# Fitting a minibinder to a DUF2867 protein

The surface this binder covers is formed by helices of a DUF2867 domain-containing protein from Pseudomonadota, and mixes hydrophobic side chains with basic ones. The binder has 63 residues and two helices. All structures here are computed, and each change in binding is a prediction about the candidate's interface, not a measurement.

Target: MNIDFHSDENHQKMKEYFLSVCRSDIPISSNIRSHYQKTDLRDAYSVLLPNSATDDPERLARHLHENPAPWFHTLLRIRDLLVAPLGIKTSRQFERDAKQQKRDHISFFLIFSCYRHEIVYGLDDVHLDFRASVLVVPPSADSPCRKLVAVTVVKCHNSLGRLYIRLIAPFHKLAVIGGLRQAAKIGWPAI

Starting binder: MFDFDDDDDEELLMYDAMEYMMTKEFPILYLYAKKRGGKAAEKVLRARREFEEEFEDFKRRRR

The predicted pose of the binder on its target:
């Protein structure tokens, strides 16, 4: 008998497998791994890609940013509360600036480079420069599935930039992890 | 934390981040704002109060 009611339990375990977000080193194949000589923040988070998912890093990155975690609005509100007393641009100001620019962007971040397996986006500001990427890493001996890796590197220009990074770092971590998990729950764009 | 559990840890992560902000970072932000002068410190105190209200609302929803 090969049809098994308990296959629902195996389905659930496979779903949780693809929802698991891991912190990792920035892959050697990332084009932003050494973008700045010194960084004030650098991290990478990965999630496994099911075989049905696209290889196109731009489609993956847009899916990630278009499907934020349910509590993402609260995170943006918190960020805006923290930065307003310091005179740092709010998320609404960044959004307005992005809409006024006639350049390709994801959310309010400018696209800097599109590679076959990585898309690079970010912003340059008076307080800090930042690059993020979505990178597709092929299967390996340790990973039978492709991985999507979200990479972030930041270089601060002054003490206010360093204070800002210190303040937002735990929320940045939550936003990336929660964003990856939410995007995976919805399902990645198909081939 | 380097690896995350598959449970609904997102609410726990939010709680931890908000508690950290209240206890560790707002005091530092306030001291920085006092050095800037003007109305910066007053604005930080208002932001802290609004943040505390968000945190209390979040805690009530968990329980």
């Amino acid at each position: 008998m090969n049809i098994d009611f308990h296959s629902d339990e195996n389905h659930q375990k496979m779903k949780e497998y693809f929802l698991s977000v891991c912190r990792s080193d920035i892959p050697i194949s990332s084009n932003i791994r050494s973008h700045y000589q010194k960084t004030d923040l650098r991290d990478a988070y990965s999630v496994l890609l099911p075989n049905s998912a696209t290889d196109d890093p731009e489609r993956l990155a847009r899916h990630l940013h278009e499907n934020p975690a349910p509590w993402f609005h609260t995170l943006l509100r918190i960020r805006d509360l923290l930065v307003a007393p310091l005179g740092i641009k709010t998320s609404r100001q960044f959004e307005r600036d992005a809409k006024q620019q006639k350049r390709d962007h994801i959310s309010f971040f400018l696209i800097f480079s599109c590679y076959r397996h990585e898309i690079v986006y970010g912003l340059d500001d008076v307080h800090l420069d930042f690059r993020a990427s979505v990178l597709v890493v092929p299967p390996s001996a340790d990973s039978p599935c492709r991985k999507l890796v979200a990479v972030t590197v930041v270089k601060c220009h002054n003490s206010l930039g360093r204070l800002y990074i210190r303040l937002i770092a735990p929320f940045h971590k939550l936003a990336v992890i929660g964003g990856l998990r939410q995007a995976a729950k919805i399902g990645w764009p198909a081939i | 934390m380097f690896d995350f559990d598959d449970d609904d840890d997102e609410e726990l992560l939010m709680y931890d981040a908000m508690e950290y902000m209240m206890t560790k970072e707002f005091p530092i932000l306030y001291l920085y704002a006092k050095k800037r002068g003007g109305k910066a410190a007053e604005k930080v105190l208002r932001a802290r109060r609004e943040f505390e209200e968000e945190f209390e609302d979040f805690k009530r929803r968990r329980r």

Each candidate adds mutations to the baseline, the best binder so far. The first baseline is the starting sequence, which has no reliable position on the target.

## The binder's two helices

Would you expect E54Q to push affinity up or down? Neither, by the prediction, so the baseline stays. Gln54, in the second helix, only grazes the target's Arg77 and Leu81, and there is no trustworthy earlier pose for comparison.

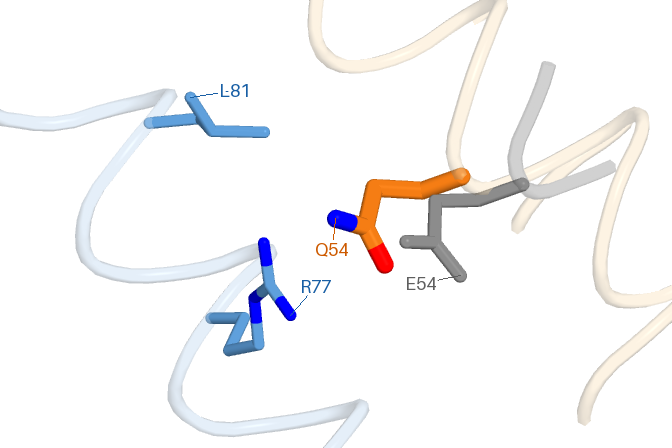
E54Q beside the target's Arg77 and Leu81, with the old side chain gray, the new one orange and target residues blue. Throughout, dashed lines are the polar contacts of just the one model drawn; only those that persist from model to model count as bonds in the text.

Do L13Q and F26K weaken binding? Yes, they are predicted to, and are dropped. Both replace hydrophobic side chains in the first helix with polar ones, but neither binder docks convincingly, so contacts cannot explain the loss.

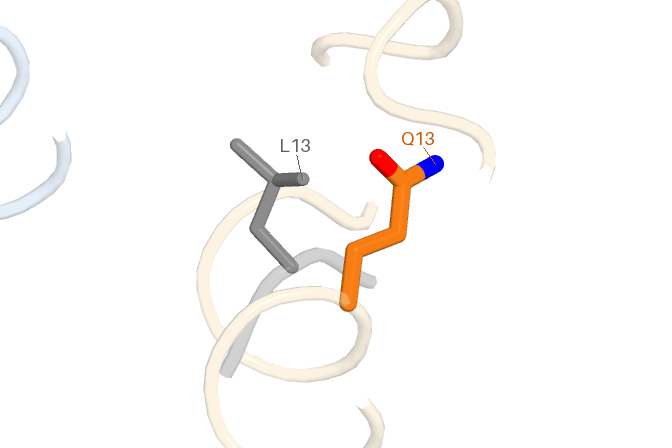
L13Q, with the old binder laid onto the new pose and no target residue close enough to draw.

If we swap in D9E and E25M, does the binder hold on differently? Yes, its predicted hold improves, making this the baseline. A credible pose appears, with Met25 against the target's Leu167 and Glu9 making no lasting contact. Methionine plausibly suits a leucine neighbor better than a charge does, though the mutations are not tested separately.

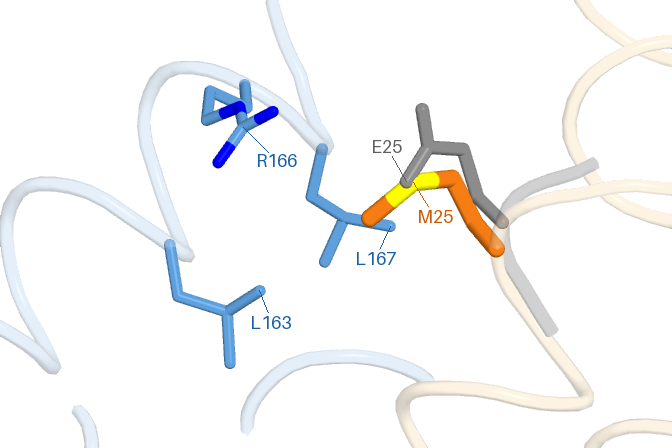
E25M near the target's Leu163, Arg166 and Leu167.

Weaker or stronger: the binder with M25F and R36N? Much weaker in the prediction, so both are discarded. Met25 had rested on the target's Leu167 while Arg36 brushed Pro85 and Leu86; now the pose is uncertain. A rigid ring may fit poorly where flexible methionine sat, but Asn36 could also be responsible.

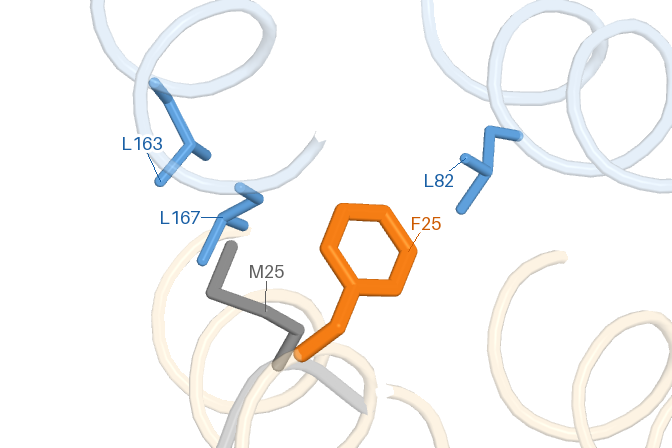
M25F near the target's Leu82, Leu163 and Leu167.

What do you predict for target engagement with Y20S and M21I? Probably far weaker engagement, and the baseline stands. Tyr20 had covered the target's Pro170, and Met21 had reached Leu82, Leu167 and Phe171. Disturbing both neighbors at once may cost too much packing, as no dependable pose remains.

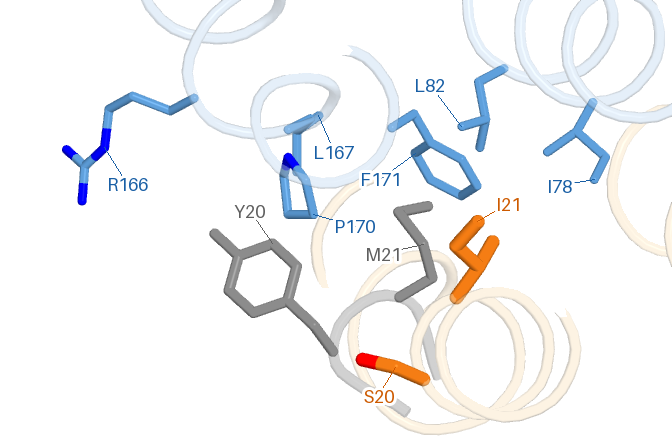
M21I and Y20S near the target's Leu82, Arg166, Leu167, Pro170 and Phe171.

Were the binder to carry A40R and E54L, how would it fare? Likely far better, and both join the baseline. Ala40 had only skimmed the target's Pro85, whereas the longer Arg40 hydrogen-bonds to the backbone of Pro85 and Leu86. Position 54 trades a salt bridge with the target's Arg77 for light contact with Arg77, Ile78 and Leu81. Either mutation could drive the gain.

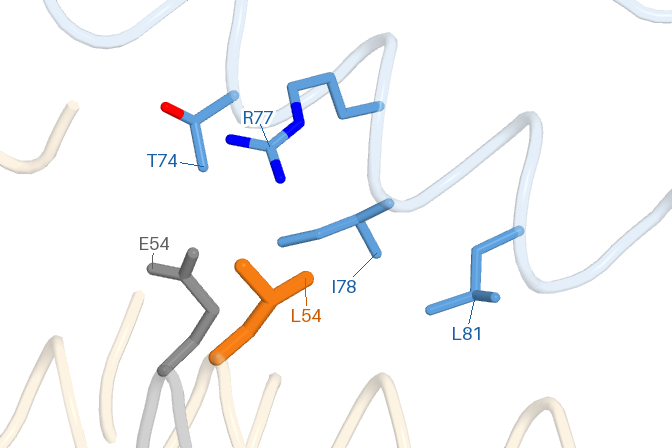
E54L beside the target's Thr74, Arg77, Ile78 and Leu81.

## The first helix and its neighbors

In your view, do E9L and L29A move affinity up or down? Sharply down, by the prediction, so neither is kept. Leu9 loses glutamate's salt bridge to the target's Arg181. Leu29 had nestled against the target's Leu86, Leu163 and Leu167, while little Ala29 just brushes Leu82 and Leu86. Both losses may matter.

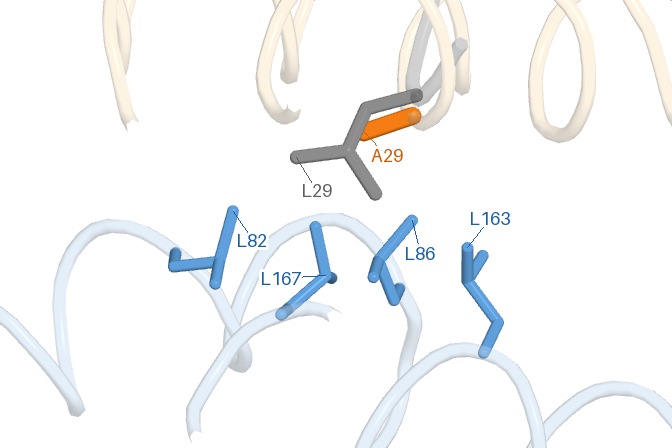
L29A among the target's Leu82, Leu86, Leu163 and Leu167.

Does E10L weaken binding? No, predicted binding strengthens, and Leu10 enters the baseline. Glu10 had formed a salt bridge with the target's Arg181 while lying against Trp71, Leu174 and Gly178. Leucine gives up the bridge, keeps those other neighbors and adds Ile177. This lone mutation suggests that the hollow prefers a hydrophobic occupant, even at the cost of a charge pair.

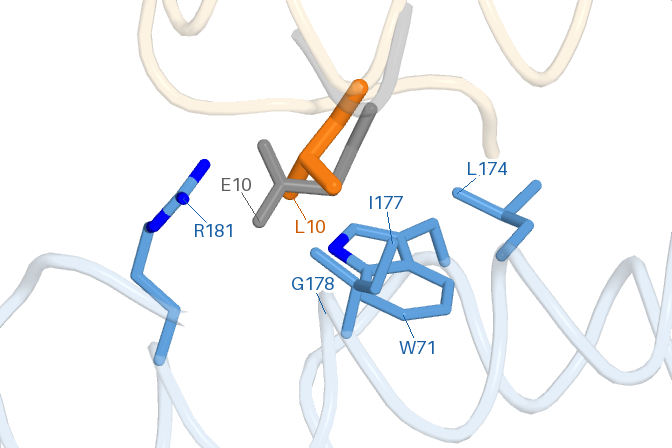
E10L among the target's Trp71, Leu174, Ile177, Gly178 and Arg181.

With M1L and Y20R swapped in, is the hold any different? Not appreciably in the prediction, so the baseline stays. Residue 1 still hydrogen-bonds to the target's Thr74 through its backbone. Arg20, like tyrosine, lies on the target's Pro170 and bonds to the backbone of Arg166, perhaps offsetting the new closeness of two positive charges.

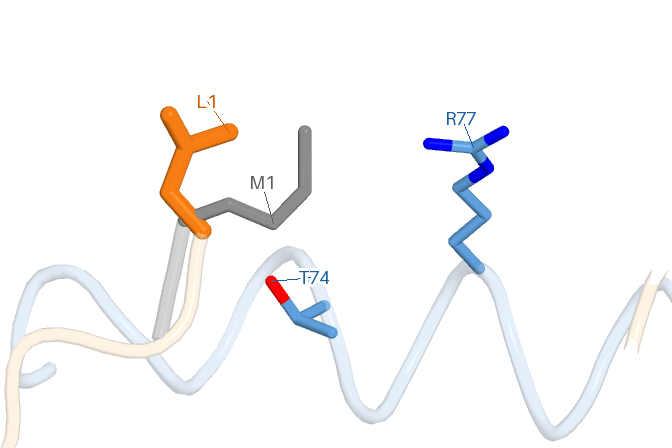
M1L beside the target's Thr74 and Arg77.

Is the binder weaker or stronger with A17H and E50K? Far weaker, as modelled, and both are dropped. His17 touches the target's Pro170 and Phe171 as alanine did, and Lys50 keeps glutamate's contact with Leu81. However, the binder's Tyr20 loses its grip on the target's Arg166 and Pro170. Histidine may wedge the helix outward, though the charge reversal could contribute.

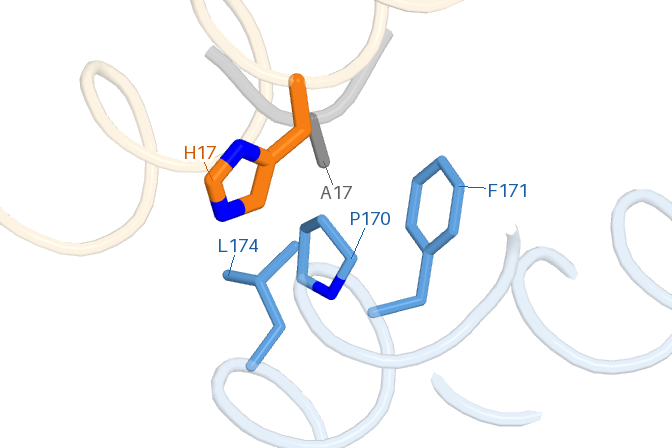
A17H against the target's Pro170, Phe171 and Leu174.

What should F4W and Y20E do to engagement? They probably weaken it, so the baseline stands. In the opening loop, Trp4 keeps phenylalanine's contact with the target's Trp71 and adds Leu174. Glu20, however, hardly reaches the target's Pro170 and loses the bond to Arg166. Lost packing there may outweigh anything the larger ring adds.

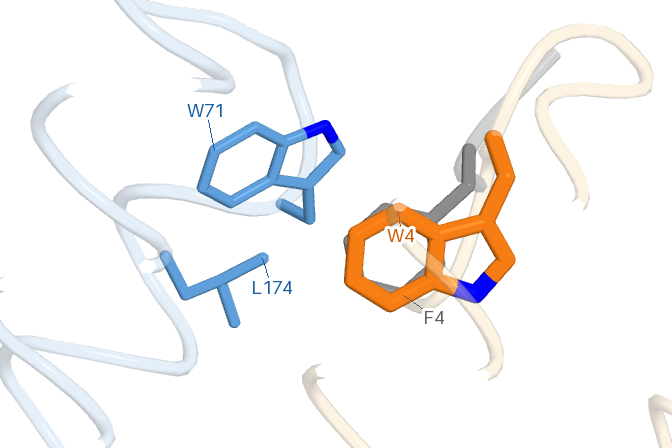
F4W beside the target's Trp71 and Leu174.

## Around the target's Pro85 and Leu86

How would a binder carrying K43E compare with the baseline? Likely on par, so it is not adopted. Lysine and glutamate both lean on the target's Pro85, suggesting that the sign of the charge matters little here.

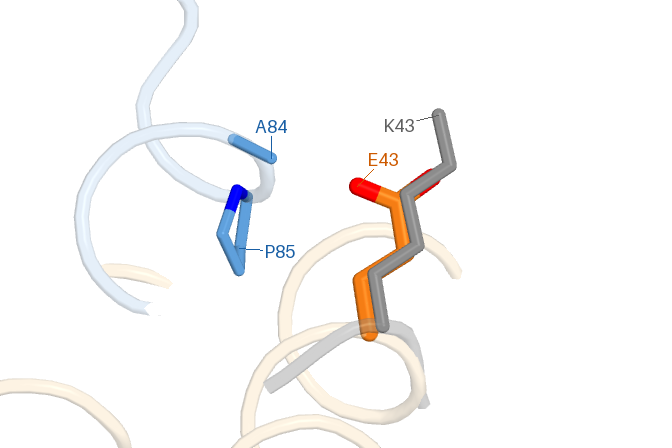
K43E beside the target's Ala84 and Pro85.

Which way would you say M21T and L29M push affinity? Up, by the prediction, and they form the new baseline. Thr21 keeps the target's Leu82 but releases Leu167 and Phe171. Met29 keeps Leu86 and Leu167, exchanging Leu163 for Leu82. The binder's Met14 also gains contact with the target's Ile78, and Phe51 with Leu82, so the pair may let both helices settle more snugly.

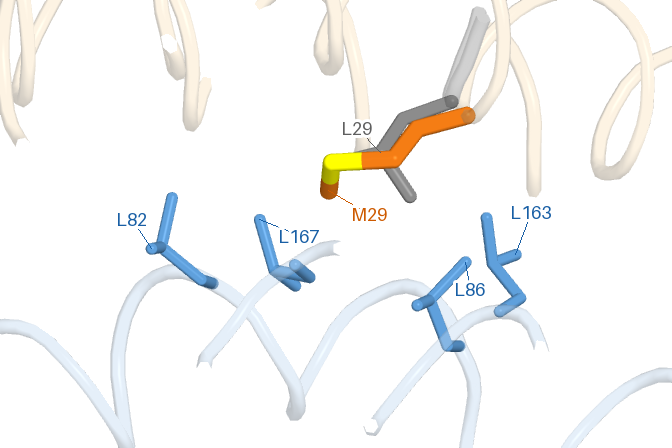
L29M among the target's Leu82, Leu86, Leu163 and Leu167.

## The opening loop and the helix faces

Do F4E and E9Q weaken binding? Yes, in the prediction, and neither stays. Phe4 had covered the target's Trp71 and Leu174, which Glu4 leaves. Gln9 merely brushes the target's Ile177 and lacks the charge for a salt bridge with Arg181. Either loss could loosen this end.

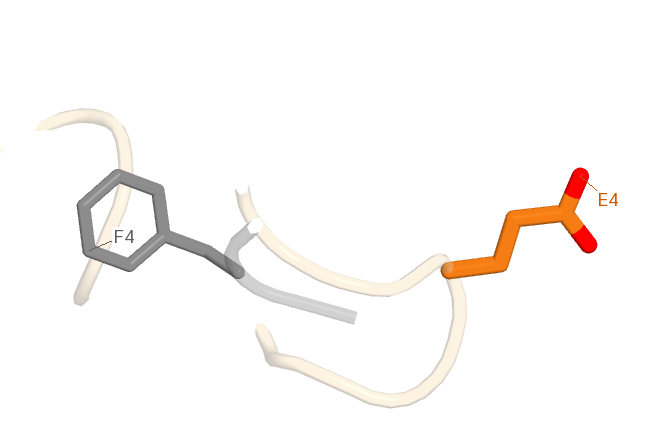
F4E, with the old binder laid onto the new pose and no target residue close enough to draw.

If we swap in T23Y, does the hold change? Not really, as computed, so Thr23 remains. Neither side chain steadily touches the target, which probably leaves the added ring little to contribute.

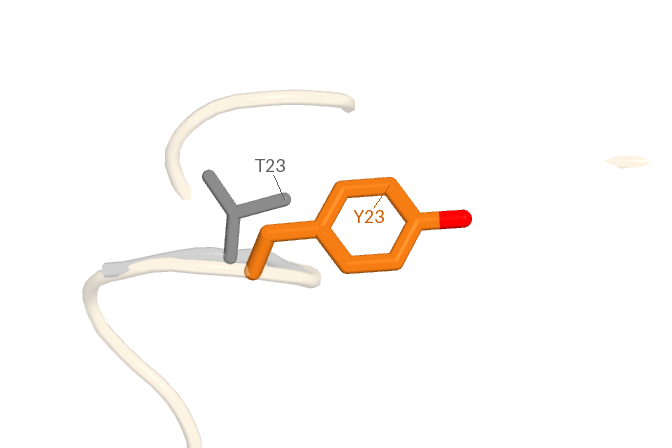
T23Y, with no target residue close enough to draw.

Weaker or stronger with F4L and F26G? Predicted weaker, so both are discarded. Leu4 keeps the target's Trp71 but no longer reaches Leu174, and Gly26 loses phenylalanine's contact with Leu82. Besides removing hydrophobic surface, glycine may destabilize the helix.

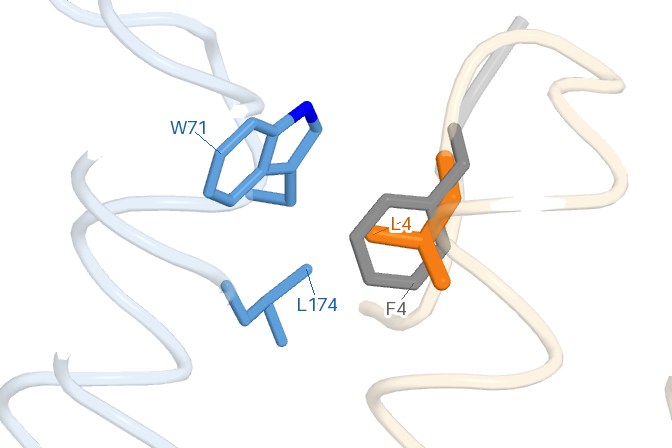
F4L beside the target's Trp71 and Leu174.

What consequence would you predict for M18A and A47D? Probably weaker engagement, leaving the baseline unchanged. Ala18 loses methionine's faint contact with the target's Ile78 and Phe171. Ala47 had skimmed the target's Leu81 and Pro85, whereas Asp47 presses on Leu81. A charge against leucine may be costly, though the mutations cannot be separated.

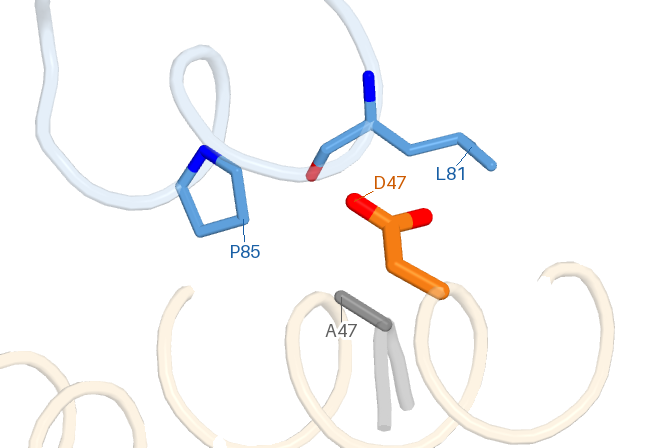
A47D beside the target's Leu81 and Pro85.

Were the binder to carry Y20F and K24E, how would it fare? Likely about the same, so neither is taken up. Phe20 loses the hydrogen bond to the target's Arg166 backbone but rests on Arg166 and Pro170, suggesting that packing matters more than the hydroxyl. Position 24 has no steady contact with either charge.

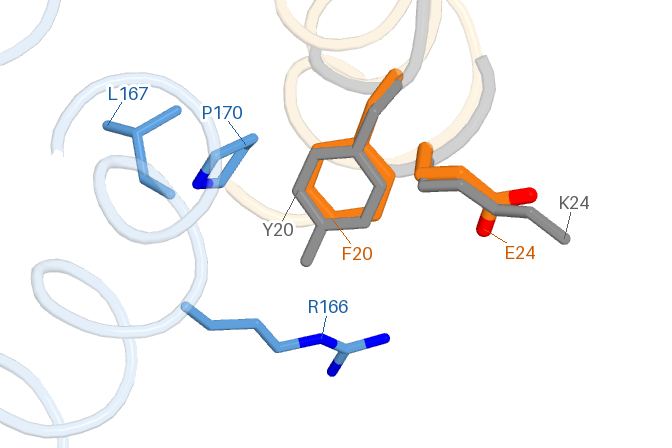
Y20F and K24E near the target's Arg166, Leu167 and Pro170.

## The whole interface

The best design carries D9E, E10L, M21T, E25M, L29M, A40R and E54L. It is predicted to bind far better than the start, with a confidently modelled interface.

Final binder: MFDFDDDDELELLMYDAMEYTMTKMFPIMYLYAKKRGGKRAEKVLRARREFEELFEDFKRRRR

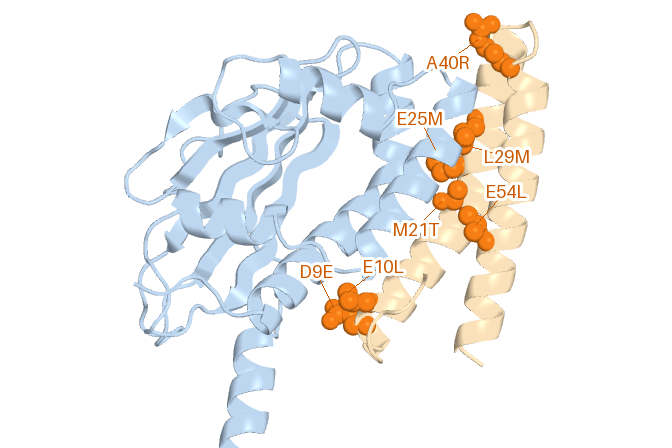
The final complex, with the target pale blue, the binder pale orange and side chains that differ from the start as orange spheres.

The predictions favor a long hydrophobic binder face. At one end, aromatic Phe4 and aliphatic Leu10 cover the target's Trp71 and Leu174, with Leu13 and Met14 alongside. Small Ala17 and a long or aromatic side chain at 20 meet the target's Pro170. Thr21, Phe26, Phe51 and flexible Met25 and Met29 cover the patch formed by the target's Leu82, Leu86 and Leu167.

Acids suit the rim, where Asp7 and Glu9 pair with the target's Arg181, and Asp5 with Lys185. Arg40 and Leu54 arrive with a large predicted gain but show no firm final contact, so their role is uncertain. Binder positions 23, 24 and 43 appear tolerant.

The predictions disfavor glutamate at binder position 10. With less certainty, since these mutations come in pairs, they also argue against shrinking 4, 26 or 29, enlarging 17, short polar residues at 20, a ring at 25, neutralizing 9, or placing an acid at 47.